Client: The site on my target, acyl-coenzyme A thioesterase 13 isoform X2 from Schizophora, mixes aromatic rings and methionines with histidines and charged loop residues. How does an antibody Fv cover the oily parts while satisfying the polar ones?

The target is: MFKVTGGGDGRCIGEFRVAKSHLNAAGTLHGGFIATIVDHVTSYALMSTDSHPGTSVDLRVSYMSPAKESDDVIVDATTLKVGKSLAFIDCVLRKKSDGTIIAKGGQTKYVNFKK

The starting Fv is: VH: EVQLVQSGRGLVRPGGSLRLSCAASGFTFSDYGMSWVRQGPGMGLEWVSTIAAIADFTYYVDSVKGRFTISRDNSKDTLFLHMTSLRAEDTAVYYCAKALIPSTFLQDYDSWGQGTLVTVSS VL: DIVMTQSPSTLSASVGDRVTITCRASQSVWEFLAWYQQKPGKAPKLLMYKADNLHTGVPSRFSGSGSGTEFTLTISSLQTDDFATYYCQKSYLPPYTFGPGTKVEIK

Predicted structure:
Amino acid sequence: MFKVTGGGDGRCIGEFRVAKSHLNAAGTLHGGFIATIVDHVTSYALMSTDSHPGTSVDLRVSYMSPAKESDDVIVDATTLKVGKSLAFIDCVLRKKSDGTIIAKGGQTKYVNFKK
Amino acid sequence: EVQLVQSGRGLVRPGGSLRLSCAASGFTFSDYGMSWVRQGPGMGLEWVSTIAAIADFTYYVDSVKGRFTISRDNSKDTLFLHMTSLRAEDTAVYYCAKALIPSTFLQDYDSWGQGTLVTVSS
Amino acid sequence: DIVMTQSPSTLSASVGDRVTITCRASQSVWEFLAWYQQKPGKAPKLLMYKADNLHTGVPSRFSGSGSGTEFTLTISSLQTDDFATYYCQKSYLPPYTFGPGTKVEIK
């Protein structure tokens, strides 16, 4: 279960504990699930600005270290820029226990909608 | 046809606990966000909690944070609200509600349960 | 936190009247506003979503308009079935706050 623990002003910080349903066949945190987390948390971070929620242009994830069942994972997303047409949001996943980077990613969103 | 069938009424003393359930049918339950909305006697509607379809992201109104827990069992198509440390001001009819479309953040409620009366009284 | 308000709180009207209900948000909600109808003892019923989209099965005498911070629900010719309480709701991104409601009563 993912919980938002902080944020505002273009930032979203949250955490979740890795469950069995989140694992790939190798018993580590599934890359597709990480991408879903990145999409969700970067979108939530953007919505703490004055921006329209927009639509995704791209979603990026670089996988750096595995996480295992029962690991606590901190997810930290920051809006880097909100332009007239495009917004750019960054995201990092870390093990809570030691700060090891599990993944880095982000999203570019099209936001040019009438207010 | 979409149906949301809720558990029966509850009477609880202040400080007590209660678990509400909402059984869903007629749609792919796991694809949709689900919410609890309450209405006190003679009062308007108040959003209480939402569980998103994706990764079970959960959100709460400030007055219930730390006391209420929303959850879902996708194998049984059932939504739950576990309420603890109940107060008189939690007395309300509690509705479960289904989001109109699959979405992470959009909660336009096109289907509602029949409501469950929760009374918190000495 | 966002504050949703509605005006009027109570409205007396006759069958055939044009009725307009206003919802105001303390911060922009863009187009993400829903309208609900509720009759006593019943669950709410979705009328409008994304400010001006009529939900399936809702009579065409209902219409919505607005964006940003100010929204209206209009009933072009009030029918007996329309005497109810109407709520607006911020529908995108938690908190999914409801307005306090507008009761439409028979005159």

Consultant: We can compare each mutant with the template, meaning the best design so far. All structures and binding effects here are computed, not measured. Numbering runs sequentially along each chain, not by an antibody scheme.

Client: Heavy-chain Thr58, in CDR-H2, rests against the target's Met1. Should I prioritize threonine 58 to leucine?

Consultant: There is no particular reason to; predicted binding is about the same. Leucine also meets Met1, and its extra hydrocarbon seems to add little there. The template stays.

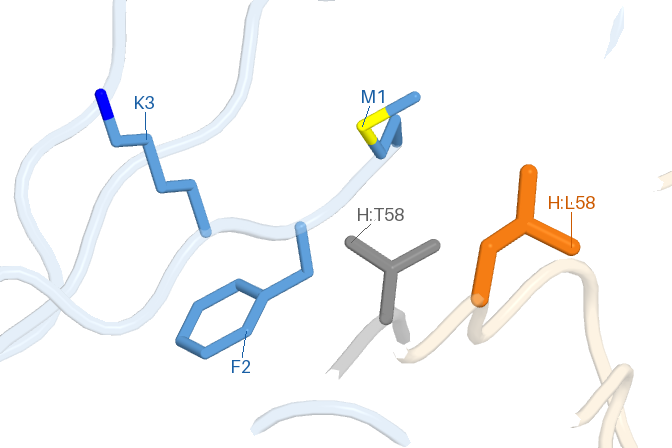
Heavy-chain threonine 58 to leucine, with the old side chain gray, the new one orange, and target Met1, Phe2 and Lys3 blue. Throughout, dashed lines are the polar contacts of just the one model drawn; the discussion ignores those that don't recur across predictions.

Client: Heavy-chain Phe57 lies against target Phe2, Ile37 and His40. Characterise the outcome of phenylalanine 57 to tryptophan.

Consultant: Predicted binding is severely impaired, so Phe57 stays. The mutant cannot be placed reliably on the target, leaving its contacts unknown. The larger indole may not fit where the phenyl ring does.

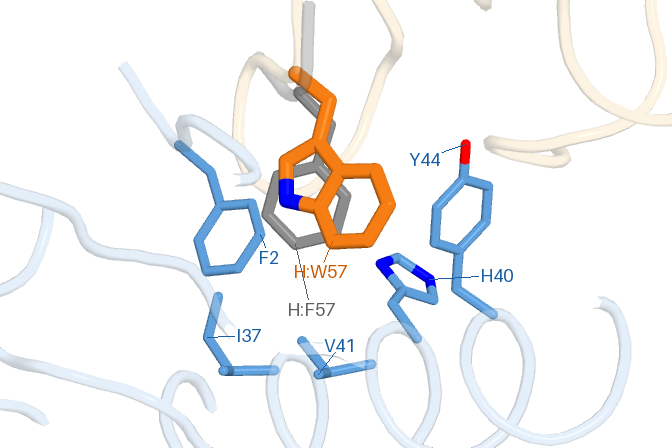
Heavy-chain phenylalanine 57 to tryptophan, with target Phe2, Ile37, His40, Val41 and Tyr44.

Client: Light-chain Leu93, in CDR-L3, contacts target Tyr44 and Met47. Assess whether leucine 93 to valine damages binding.

Consultant: It doesn't; modelled binding improves, and this becomes the template. Valine keeps both nonpolar partners, while heavy-chain Asp56 gains a backbone-to-backbone hydrogen bond with target Phe2. The Fv may settle a little differently, since the local contacts alone don't explain the gain.

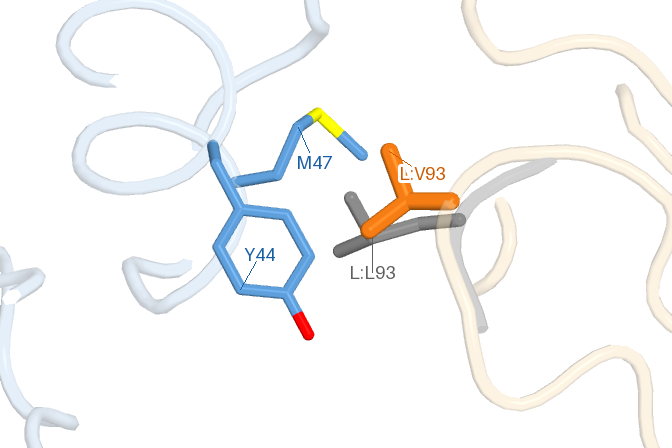
Light-chain leucine 93 to valine, with target Tyr44 and Met47.

Client: Light-chain Tyr92 sits against target Met47 and Pro53. Is tyrosine 92 to asparagine a priority?

Consultant: Not especially; expected binding is essentially unchanged, and Tyr92 remains. The small amide only grazes Met47 and loses Pro53, which suggests that the ring's contacts contribute little.

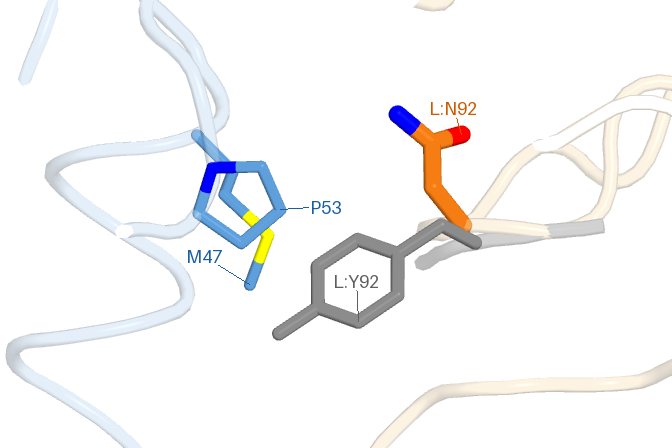
Light-chain tyrosine 92 to asparagine, with target Met47 and Pro53.

Client: Besides its backbone bond to target Phe2, heavy-chain Asp56 hydrogen-bonds to target His22. What is the outcome of aspartate 56 to glycine?

Consultant: Predicted binding is about level, so the template holds. Glycine loses both bonds and just brushes target Met1 and Phe2, while light-chain Trp30 gains a hydrogen bond to the backbone of target Asp50. Either that compensates or the lost bonds are worth little.

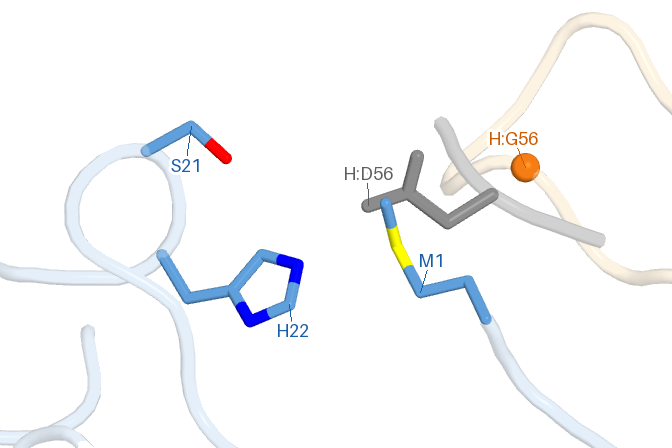
Heavy-chain aspartate 56 to glycine, with target Met1, Ser21 and His22.

Client: Back at light-chain Tyr92, against target Met47 and Pro53, does tyrosine 92 to valine damage binding?

Consultant: It doesn't; computed binding is stable, and the template is unchanged. Valine hardly reaches either partner, and light-chain Trp30 loses a hydrogen bond to the backbone of target Ser51. With polar and nonpolar replacements both tolerated, the ring looks dispensable.

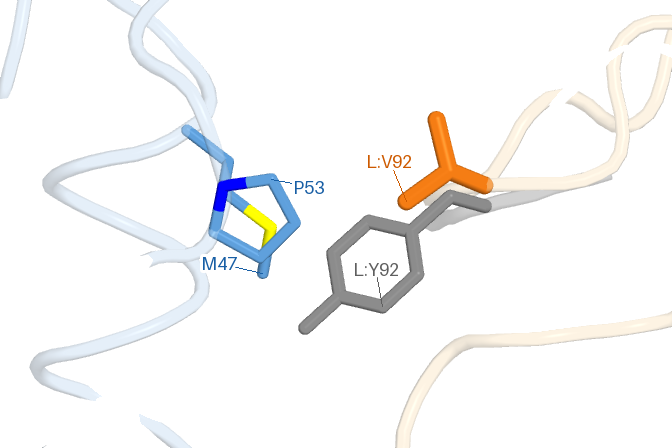
Light-chain tyrosine 92 to valine, with target Met47 and Pro53.

Client: Heavy-chain Phe105, in CDR-H3, covers target His40, Ser43 and Tyr44. Should I put phenylalanine 105 to leucine high on my list?

Consultant: Nothing argues for it; predicted binding holds about steady, and Phe105 stays. Leucine keeps His40 and Ser43 but not Tyr44. Heavy-chain Thr104 gains a hydrogen bond to His40, and light-chain Glu31 settles against target His52. An aliphatic side chain apparently serves here, perhaps helped by those adjustments.

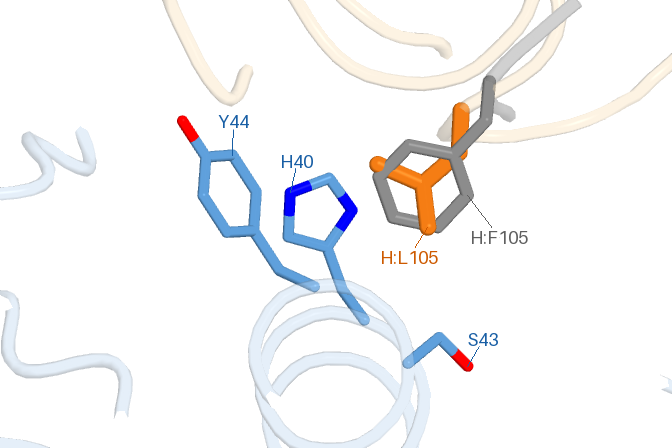
Heavy-chain phenylalanine 105 to leucine, with target His40, Ser43 and Tyr44.

Client: Light-chain Glu31, in CDR-L1, hydrogen-bonds to target His52. Characterise glutamate 31 to phenylalanine.

Consultant: Modelled binding is impaired, so Glu31 is kept. The ring only skims His52, and light-chain Trp30 loses contact with target Lys114. The likely cost is exchanging a carboxylate for a group that cannot make the same bond to histidine.

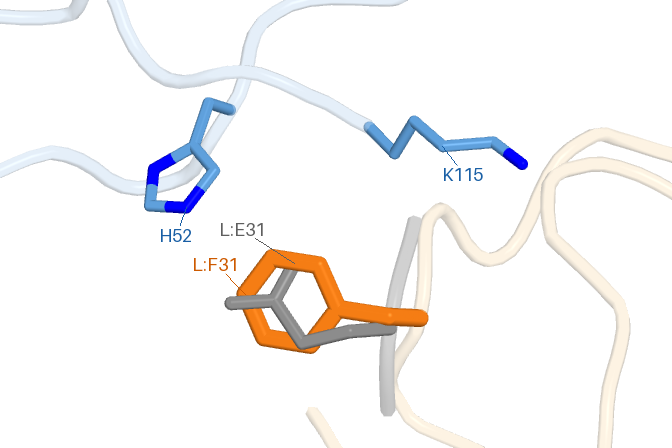
Light-chain glutamate 31 to phenylalanine, with target His52 and Lys115.

Client: Light-chain Trp30 lies along target Ser51, His52, Lys114 and Lys115, and hydrogen-bonds to the Ser51 backbone. Assess whether tryptophan 30 to tyrosine harms binding.

Consultant: It doesn't; expected binding is stable, and Trp30 stays. Tyrosine gives up Lys114, keeps the other neighbours, and bonds instead to the backbones of target Asp50 and His52. These loops seem to accept either ring, each carrying a hydrogen-bonding group.

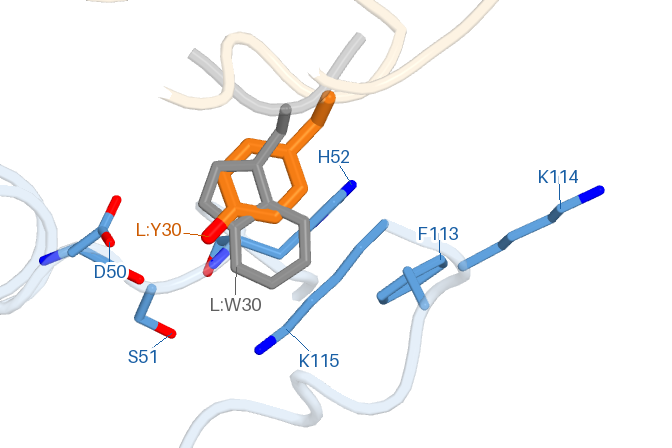
Light-chain tryptophan 30 to tyrosine, with target Asp50, Ser51, His52, Phe113, Lys114 and Lys115.

Client: Heavy-chain Asp56 still bonds to target His22 and the Phe2 backbone. Should I prioritize aspartate 56 to asparagine?

Consultant: There is no real reason to; predicted binding scarcely moves, and the template stands. Despite its similar shape, asparagine keeps neither bond and only lightly meets target Met1 and Phe2. As with glycine, the charge appears optional.

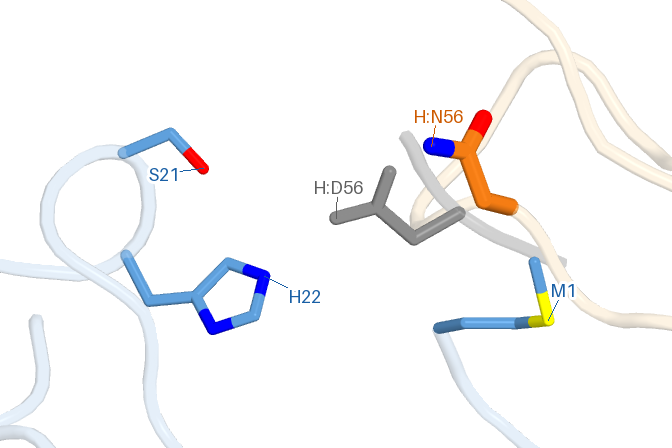
Heavy-chain aspartate 56 to asparagine, with target Met1, Ser21 and His22.

Client: In the current template, heavy-chain Thr58 only grazes target Phe2. How would you characterise threonine 58 to alanine?

Consultant: Predicted binding improves, and Ala58 joins light-chain Val93 in the new template. Alanine nestles against target Met1. Leucine reached Met1 in the earlier template without benefit, so contact alone is unlikely to be the reason; a small side chain may let the target's N-terminus lie more comfortably.

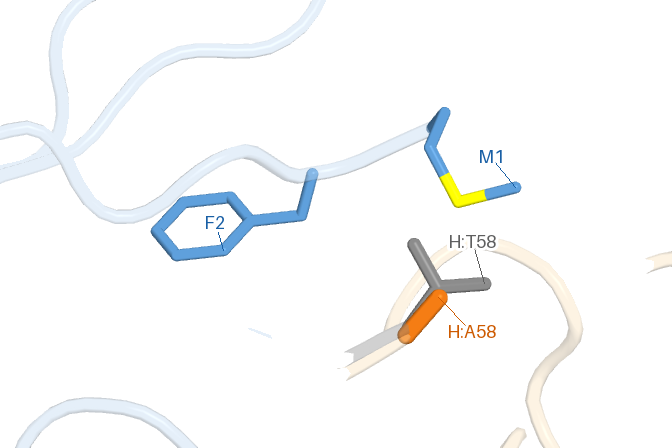
Heavy-chain threonine 58 to alanine, with target Met1 and Phe2.

Client: Heavy-chain Asp56 now touches target Met1 and Phe33, and hydrogen-bonds to His22 and the backbones of Met1 and Phe2. Does aspartate 56 to glutamate damage binding?

Consultant: It doesn't; modelled binding is stable, and Asp56 remains. Glutamate loses the Met1 bond, keeps the others, and lies against Met1, His22 and Phe33. There seems to be room for the longer acid but no reward.

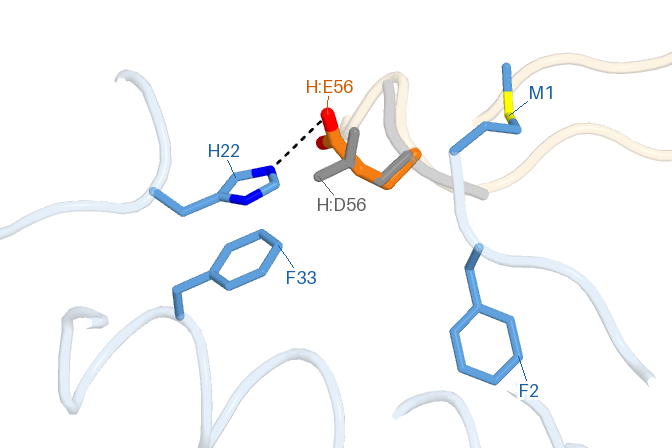
Heavy-chain aspartate 56 to glutamate, with target Met1, Phe2, His22 and Phe33.

Client: With that same heavy-chain residue engaging target Met1, Phe2, His22 and Phe33, should I favor aspartate 56 to tyrosine?

Consultant: Not particularly; computed binding is much the same, so the template stays. Tyrosine retains the Phe2 backbone bond and the Phe33 contact but loses Met1 and His22, while heavy-chain Ile54 parts from target Thr36. This position appears indifferent to both size and charge.

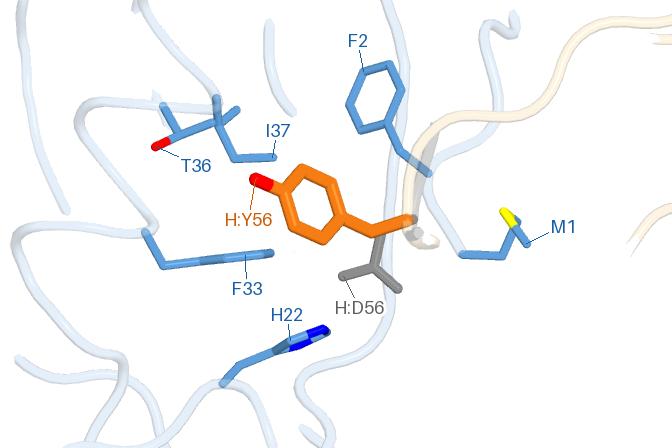
Heavy-chain aspartate 56 to tyrosine, with target Met1, Phe2, His22, Phe33, Thr36 and Ile37.

Client: Light-chain Val93 contacts target Tyr44 and Met47. Characterise the outcome of valine 93 to phenylalanine.

Consultant: Predicted binding is greatly improved, making this the template. Phenylalanine has the same partners, though light-chain Pro94 loses its contact with Tyr44. A flat ring probably suits the tyrosine face and methionine sulfur especially well. Size alone seems insufficient, since leucine fared worse than the smaller valine.

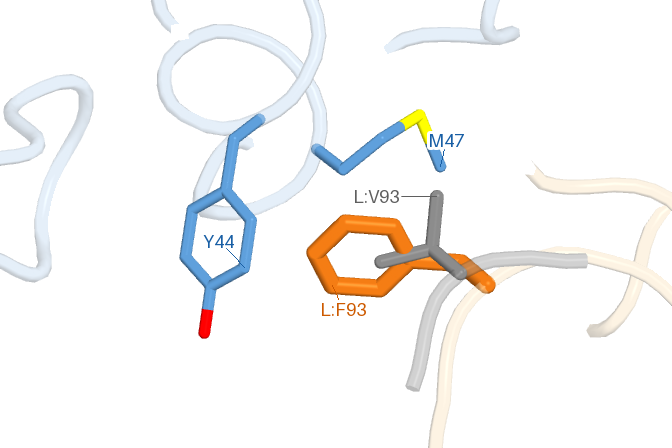
Light-chain valine 93 to phenylalanine, with target Tyr44 and Met47.

Client: With light-chain Phe93 against target Tyr44 and Met47, assess whether phenylalanine 93 to serine damages binding.

Consultant: It does; expected binding suffers, and Phe93 is retained. Serine touches only Met47, while light-chain Pro94 regains Tyr44. A small hydroxyl side chain presumably leaves too much of this nonpolar patch uncovered for the proline to make up.

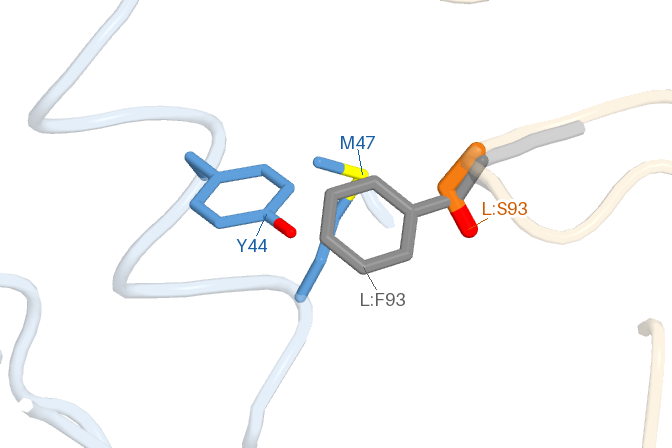
Light-chain phenylalanine 93 to serine, with target Tyr44 and Met47.

Client: Heavy-chain Phe105 still spans target His40, Ser43 and Tyr44. Should I prioritize phenylalanine 105 to aspartate?

Consultant: No, deprioritize it; predicted binding falls sharply, and the template holds. Aspartate makes only glancing contact with Tyr44, and heavy-chain Tyr59 no longer rests against His40. Since leucine was tolerated, the likely need is nonpolar bulk, which a short carboxylate, costly to strip of water, cannot supply.

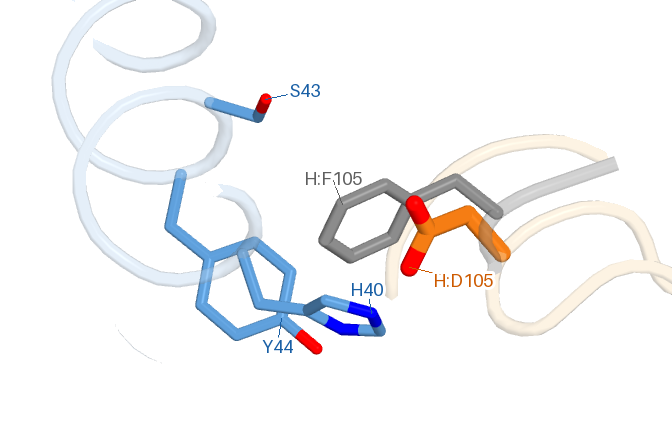
Heavy-chain phenylalanine 105 to aspartate, with target His40, Ser43 and Tyr44.

Client: Heavy-chain Phe57 remains against target Phe2, Ile37 and His40. What is the outcome of phenylalanine 57 to leucine?

Consultant: Modelled binding is badly impaired, so Phe57 stays. Leucine keeps Phe2 and His40 but misses Ile37, and heavy-chain Ala58 loses target Met1. With the larger tryptophan also faring poorly, this spot seems to need the particular size and shape of a phenyl ring.

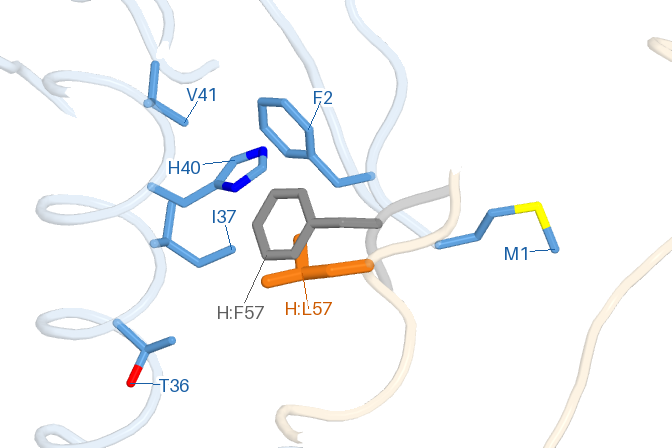
Heavy-chain phenylalanine 57 to leucine, with target Met1, Phe2, Thr36, Ile37, His40 and Val41.

Client: Which design comes out best overall?

Consultant: The one carrying heavy-chain threonine 58 to alanine and light-chain leucine 93 to phenylalanine, reached by way of valine. Its predicted binding is far better than the starting design's, and its interface is modelled with confidence, though real binding is unknown.

Its sequence is: VH: EVQLVQSGRGLVRPGGSLRLSCAASGFTFSDYGMSWVRQGPGMGLEWVSTIAAIADFAYYVDSVKGRFTISRDNSKDTLFLHMTSLRAEDTAVYYCAKALIPSTFLQDYDSWGQGTLVTVSS VL: DIVMTQSPSTLSASVGDRVTITCRASQSVWEFLAWYQQKPGKAPKLLMYKADNLHTGVPSRFSGSGSGTEFTLTISSLQTDDFATYYCQKSYFPPYTFGPGTKVEIK

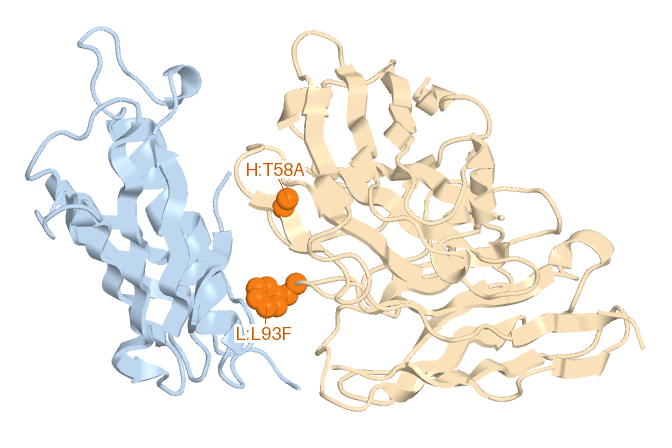
The whole final complex, with the target pale blue, the binder pale orange, and side chains that differ from the start as orange spheres.

Client: What does this target want from a binder?

Consultant: The predictions favor nonpolar side chains shaped to its helical surface. That means phenylalanine at heavy-chain 57 against target Phe2, Ile37 and His40, phenylalanine at light-chain 93 against target Tyr44 and Met47, and phenylalanine or leucine at heavy-chain 105 against target His40 and Ser43. Heavy-chain Tyr59 also hydrogen-bonds to His40, though no mutant tests it.

Along the target's loops, they favor a small alanine at heavy-chain 58 beside target Met1, a hydrogen-bonding glutamate at light-chain 31 for target His52, and tryptophan or tyrosine at light-chain 30. Heavy-chain 56 and light-chain 92 tolerate every replacement tried, so a visible contact need not be an important one.

They argue against tryptophan or leucine at heavy-chain 57, aspartate at heavy-chain 105, serine at light-chain 93, and trading the light-chain 31 carboxylate for a phenyl ring.